# A minibinder against a Butyrivibrio isochorismatase-like protein

The target was an isochorismatase-like domain-containing protein from Butyrivibrio.

Target sequence: MSLALIVIDIQEKYMDKYDMGLVDRVNARIREAEKSGMEVIYVMNSGKNEHDPEYKLADKLFLVSNCIYEKHFPSAFTSERFVGLLDSKSIREIELIGIDGSSCVAKTALDGVKKGYDVTVNLNCVSSINDKIFNETIKRMAEEGIKIIR

Starting binder sequence: MDEEKLRAALDEIMGDVWSEETIDQIHNIIVAAADLSPEAIMQKIHDQLPEDLVHQMWDIELAIEELKEEDRQ

All structures and changes in binding described here were predicted by a computational model, not measured.

## The start of helix 4 and its binding face

The first mutant, P50N, was about as likely to bind, by the model, as the starting design, which served as the baseline. In the loop before binder helix 4, the new asparagine only grazed target K48. The model could not reliably place the starting design on the target, so there were no old contacts to compare. P50 was retained.

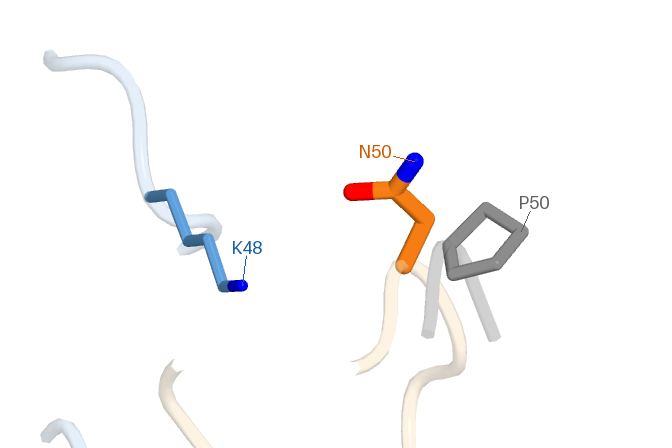
P50N beside target K48, with the old side chain in gray, the new one in orange and the target in blue. Each close-up shows one of several predicted models, with close polar atoms joined by dashes; some don't hold up in repeat predictions, and the text doesn't count them.

D59F, in helix 4, made the binder less likely to bind in the prediction. The edit exchanged a small, charged side chain for a large aromatic one. Neither version had a dependable position on the target, so contacts could not explain the loss, and the baseline stood.

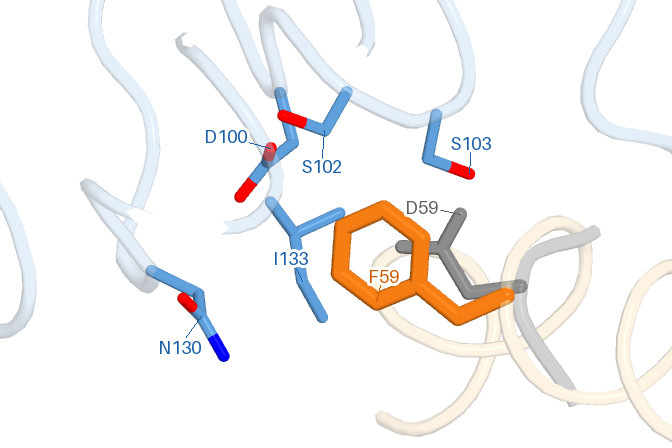
D59F with target D100, S102, S103, N130 and I133.

With E51P, at the start of helix 4, the model judged binding far more likely. The binder now took up a defined position, in which P51 rested against target G47 and its backbone accepted a hydrogen bond from target N45. Proline restricts its own backbone and is often well suited to the first turn of a helix, so it may have steadied this end of helix 4 against the target loop. This mutant became the baseline.

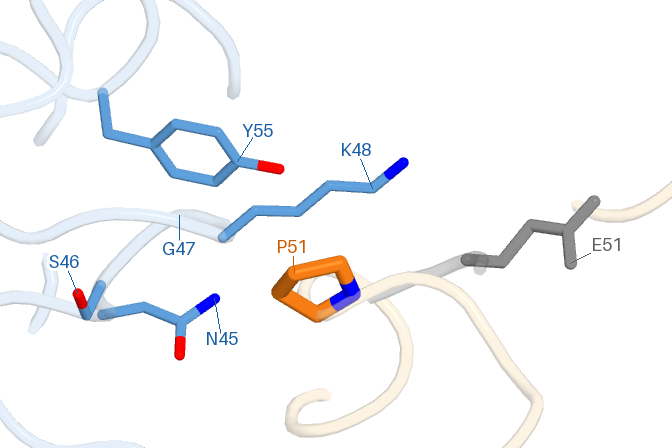
E51P with target N45, S46, G47, K48 and Y55, the old binder laid onto the new pose.

The neighbouring edit D52L left the binder far less likely to bind, according to the model. D52 had formed a salt bridge with target K13, and had both hydrogen-bonded to and packed against target Y14 and Y55. Leucine has a similar shape, but its side chain has no charge and accepts no hydrogen bonds, which probably explains why the mutant had no settled placement. D52 stayed.

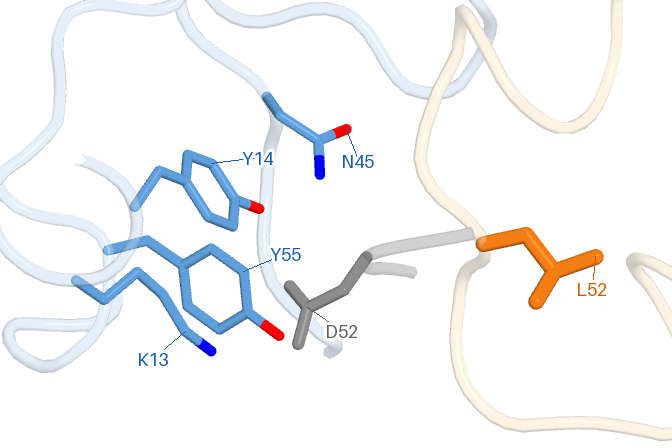
D52L laid onto the earlier design's pose, with target K13, Y14, N45 and Y55.

V54W, also in helix 4, was predicted to be far less likely to bind. Valine had nestled among target N45, F73, P74 and C104 while its backbone hydrogen-bonded to target S103. With tryptophan, the model no longer found a reliable complex, suggesting that the double ring was too large for this space. The edit was dropped.

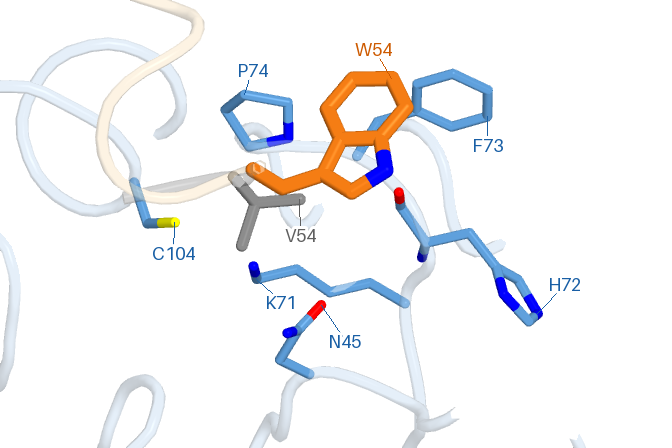
V54W laid onto the earlier design's pose, among target N45, K71, H72, F73, P74 and C104.

One turn along the helix, W58F made modelled binding far more likely. Both aromatic residues lay against target S103, A106, K107 and L110, and both made a backbone hydrogen bond to S103. Elsewhere, binder E12 in helix 1 gained packing against target I133. The unchanged partners at position 58 did not explain so large a gain, although the smaller ring may have let the binder seat more comfortably. W58F joined E51P in the baseline.

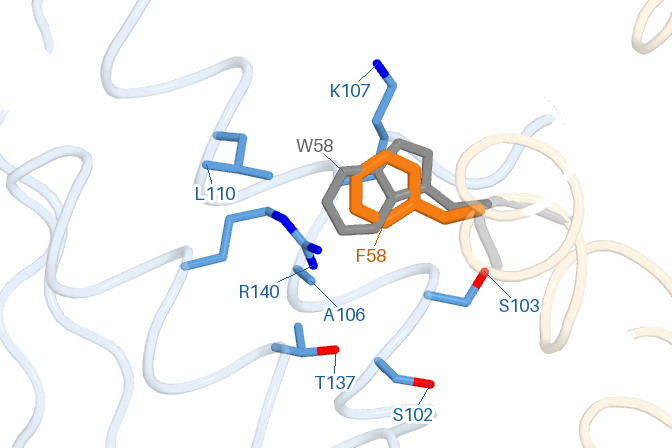
W58F with nearby target residues, including S103, A106, K107 and L110.

## Around the target's H72–P74 loop

H46W, in binder helix 3, gave a mutant that the model found far less likely to bind. Histidine had hydrogen-bonded to the backbone of target H72 and leaned on target F73. Tryptophan kept these interactions and added packing against target K48 and H72, while the backbones of binder W46 and L49 formed hydrogen bonds to K48. Added contacts therefore did not guarantee a better design, perhaps because accommodating the larger ring compromised the overall fit. The baseline kept H46.

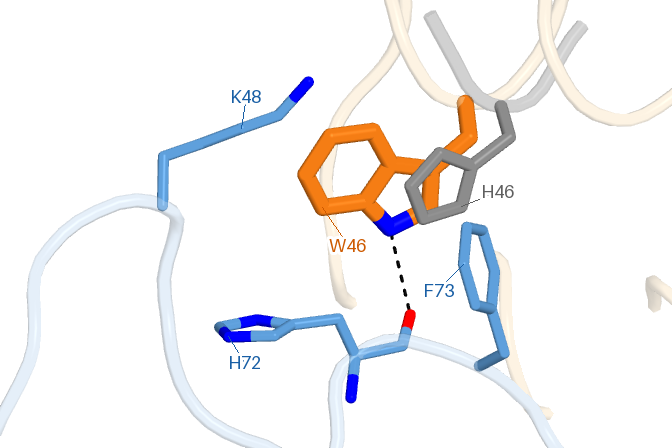
H46W beside target K48, H72 and F73.

At the same position, H46M also lowered the predicted likelihood of binding sharply. Methionine still touched target F73, and binder Q43 now packed against that ring too, but the hydrogen bond to the backbone of target H72 was gone. Its loss may have mattered, although tryptophan had shown that the bond alone was not enough. This edit was also set aside.

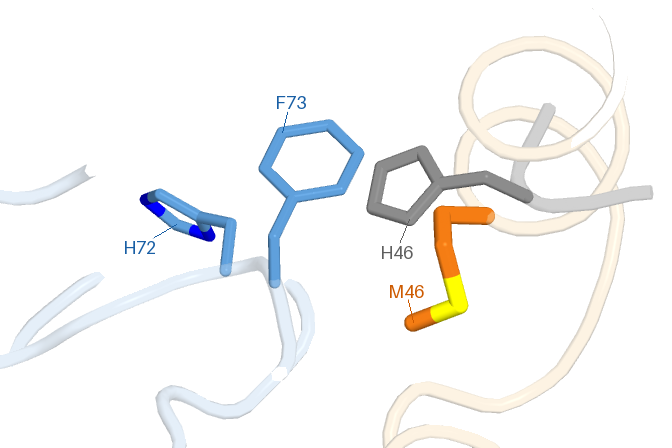
H46M beside target H72 and F73.

Back in helix 4, the V54L mutant was less likely to bind, by the model. Leucine preserved the backbone hydrogen bond to target S103 and the packing against target N45, F73 and P74, but it touched target H72 in place of C104. Binder M57 also lost its contact with target P74. The longer side chain, branching farther from the backbone, seemed to disturb the local fit, and valine remained.

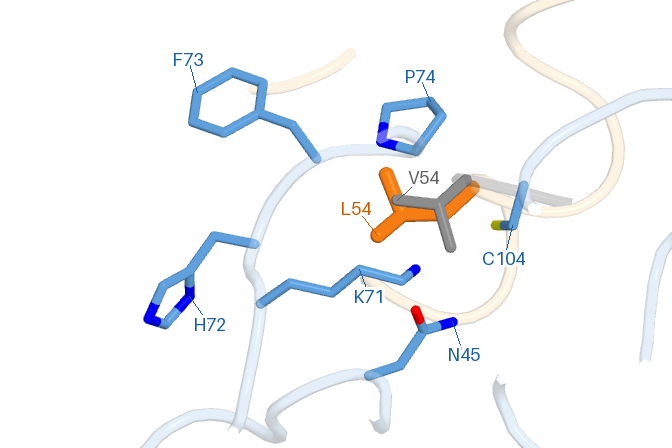
V54L among target N45, K71, H72, F73, P74 and C104.

## Polar side chains of helices 3 and 4

Q56M, in helix 4, reduced the computed likelihood of binding. Glutamine had only brushed target D100, S103 and I129, and methionine made just a glancing contact with S103. Such light contacts offered little explanation, though a polar amide may suit this margin of the interface better than a hydrophobic chain. The baseline was unchanged.

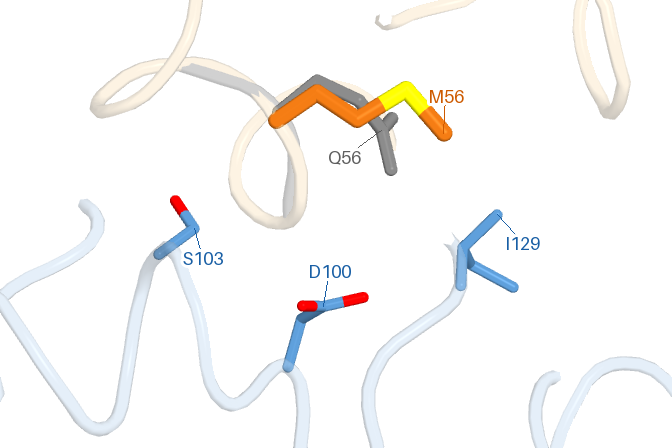
Q56M near target D100, S103 and I129.

D52L was then made in the baseline carrying F58, and again the model rated the mutant far less likely to bind. Without the aspartate's salt bridge to target K13 and its hydrogen bonds to target Y14 and Y55, the binder once more lacked a well-defined position. The improvement at position 58 apparently could not make up for this polar anchor, so D52 was kept.

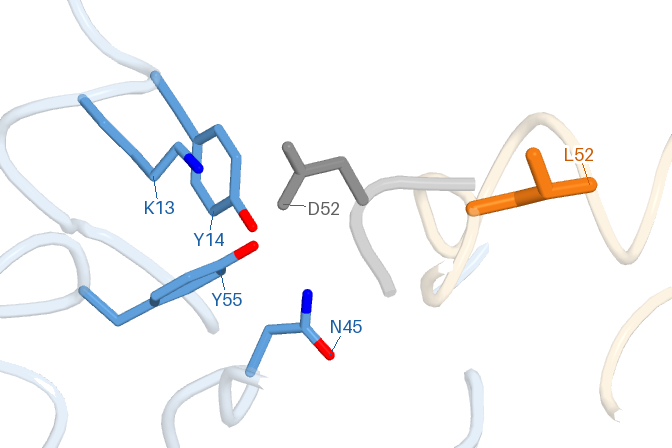
D52L in the F58 binder, laid onto the earlier design's pose, with target K13, Y14, N45 and Y55.

In helix 3, H46R made binding less likely in the model. Arginine retained the hydrogen bond to the backbone of target H72 and the contact with target F73. It added further hydrogen bonding and packing with H72, and binder M57 gained contact with F73. The contacts did not account for the decline, but ordering a long, flexible side chain may have carried a cost. Histidine, the most compact residue tried here that could donate a side-chain hydrogen bond, stayed in place.

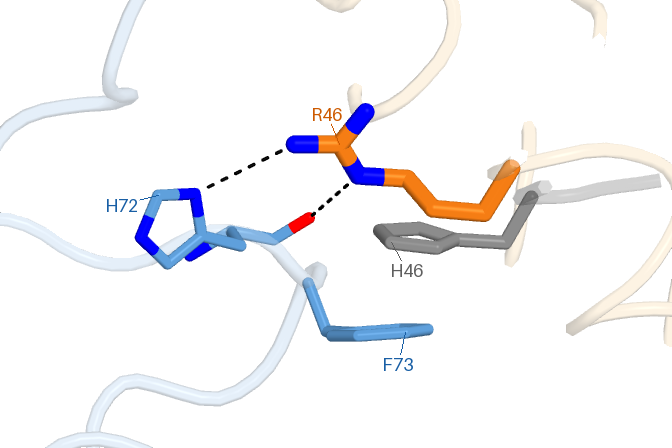
H46R beside target H72 and F73.

## The middle of helix 4

For F58Q, the prediction was a binder far less likely to bind. Phenylalanine had covered target S103, A106, K107 and L110, whereas the glutamine mutant could not be placed with any certainty. Alanine, leucine and the hydrocarbon stem of lysine can form a largely nonpolar surface, which would poorly repay an amide for the water it gave up. F58 was retained.

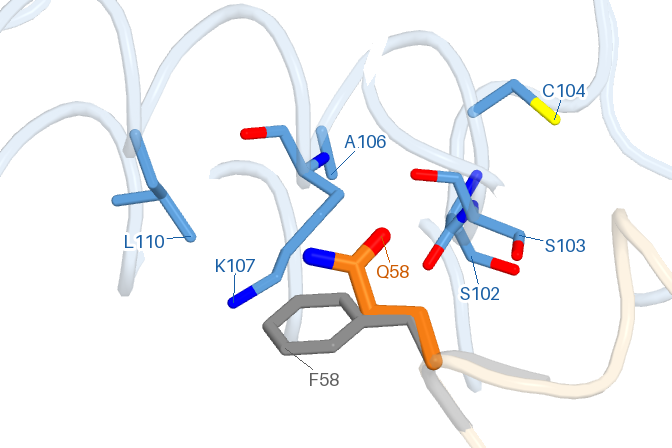
F58Q laid onto the earlier design's pose, with target S102, S103, C104, A106, K107 and L110.

The F58M mutant was likewise far less likely to bind, by the model. Methionine reached the same target residues as phenylalanine and kept the backbone hydrogen bond to target S103, so the difference did not lie in its partners. Taken together, the variants suggested that shape mattered as well as hydrophobicity, with a flat, rigid phenyl ring fitting better than a flexible chain or a larger indole. The baseline did not change.

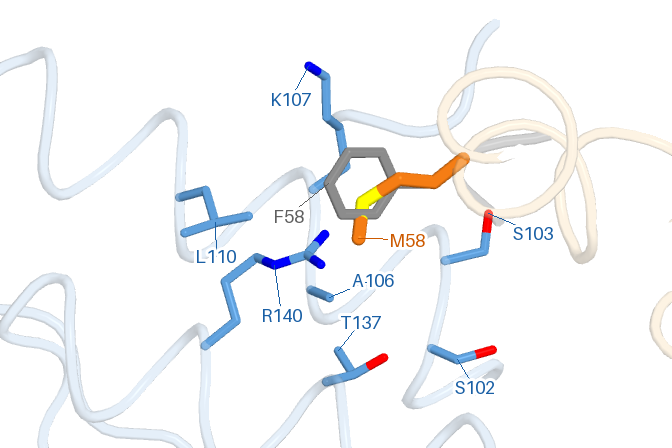
F58M with surrounding target residues, including S103, A106, K107 and L110.

D59Q produced a mutant that the model considered more likely to bind. Aspartate had hydrogen-bonded to target S102. Glutamine bonded to the backbone of that serine and to target T137, and it packed against target S102 and I133. It is one methylene longer, and its neutral amide can both donate and accept hydrogen bonds, which probably let it bridge the target's loop and helix. Phenylalanine, tried here in the starting design, had no such polar group. D59Q was carried forward with E51P and W58F.

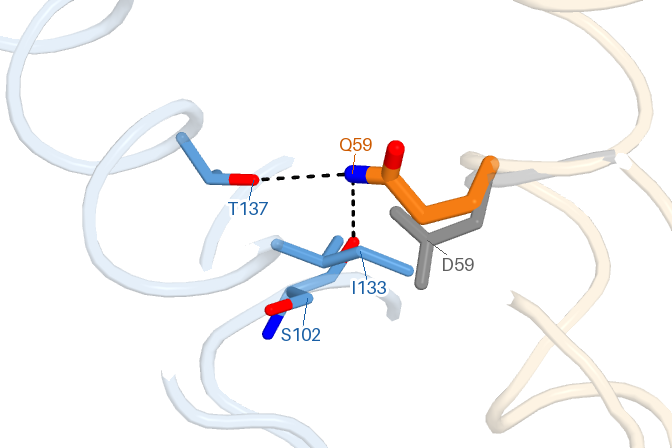
D59Q with target S102, I133 and T137.

Against this new baseline, V54I left the predicted likelihood of binding essentially unchanged. Isoleucine reproduced valine's packing against target N45, F73, P74 and C104, along with the backbone hydrogen bond to target S103. Unlike leucine, it shares valine's branch at the beta carbon, which suggested that the site could take an extra carbon if that shape was preserved. With no clear gain, V54 stayed.

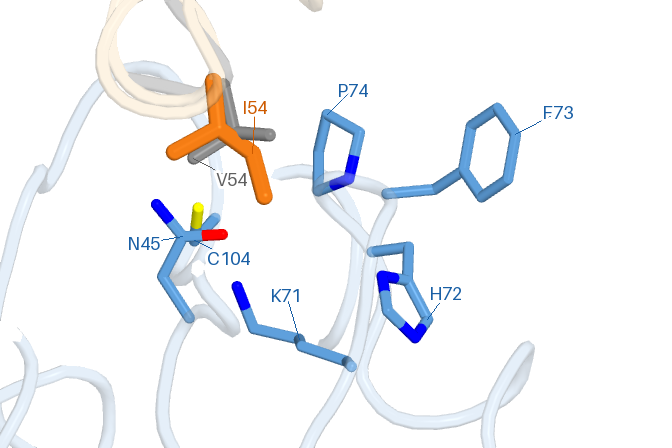
V54I among target N45, K71, H72, F73, P74 and C104.

The model found V54Y less likely to bind. Tyrosine kept the backbone bond to target S103 and added hydrogen bonds to the backbones of target S46 and K71, but its packing shifted from target P74 and C104 to H72. Binder H55 gained a hydrogen bond to target N45 and contact with C104, while binder P51 lost its bond to N45 and its packing against target G47 and Y55. The bulky ring appeared to win new interactions at the expense of those at the start of the helix. The edit was not kept.

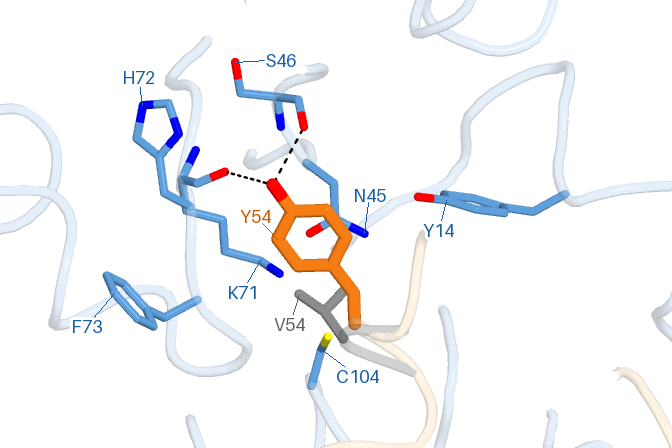
V54Y among target Y14, N45, S46, K71, H72, F73 and C104.

## Outer positions on helices 4 and 3

Farther along helix 4, L62I was about as likely to bind as the baseline, in the model's estimate. Leucine and isoleucine both lay against target R140, whose long side chain offers some nonpolar surface. This contact seemed indifferent to where the binder's side chain branched, in contrast to position 54. L62 was retained.

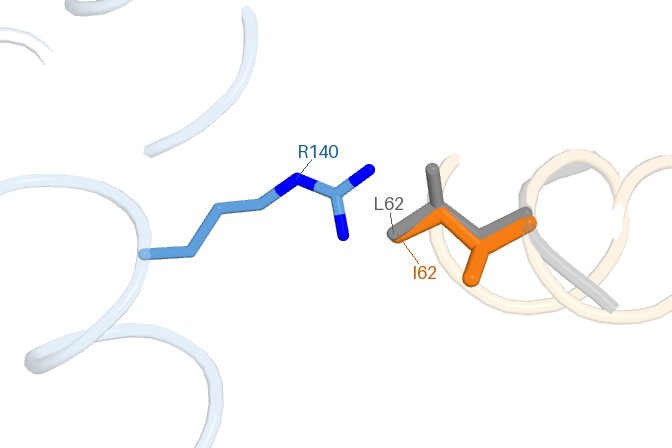
L62I beside target R140.

P38V, in helix 3, made predicted binding neither clearly more nor clearly less likely. Neither proline nor valine had a persistent contact with the target, which was consistent with the lack of effect. The baseline kept P38.

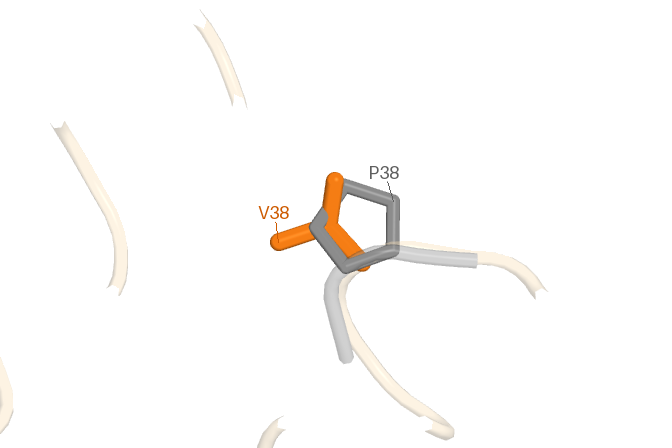
P38V in the binder, with no target residue close enough to be drawn.

## The whole interface

The best design of the series combined E51P, W58F and D59Q. By the model, it was far more likely to bind than the starting design, and its interface was predicted with confidence.

Final binder sequence: MDEEKLRAALDEIMGDVWSEETIDQIHNIIVAAADLSPEAIMQKIHDQLPPDLVHQMFQIELAIEELKEEDRQ

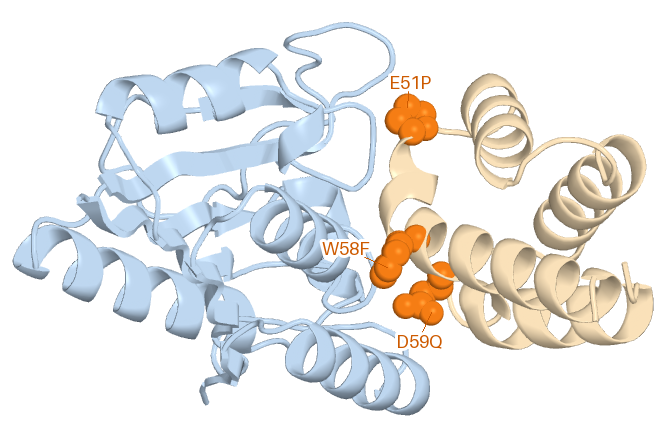
The final complex, with the target in pale blue, the binder in pale orange and the side chains that differ from the start as orange spheres.

The predictions favored an interface carried mainly by binder helix 4. At its start, they preferred proline at 51, against target N45 and G47, and aspartate at 52, to engage target K13, Y14 and Y55. Position 54 called for a beta-branched hydrophobic residue, valine or isoleucine, beside target F73, P74 and C104. Position 58 did best with phenylalanine against target A106, K107 and L110, and position 59 with glutamine linking target S102 and T137. From helix 3, histidine at 46 was the preferred partner for target H72 and F73.

Other contacts completed the modelled interface, although their positions were never edited. Binder H55 hydrogen-bonded to target D9 and lay against target Y14, I99 and D100, while binder M57 touched target P74. Binder E12 formed a salt bridge with target K132 and also engaged target N130 and I133, and binder D16 and V17 rested on target I129.

The model was indifferent to the edits tried at binder positions 38, 50 and 62. It disfavored replacing the polar residues at 46, 52, 56 and 59 with the hydrophobic ones tried, and it also disfavored arginine at 46, leucine or a large aromatic at 54, and tryptophan, methionine or glutamine at 58. Overall, the predictions favored side chains matched to each site in shape and polarity over larger ones that merely touched more of the target.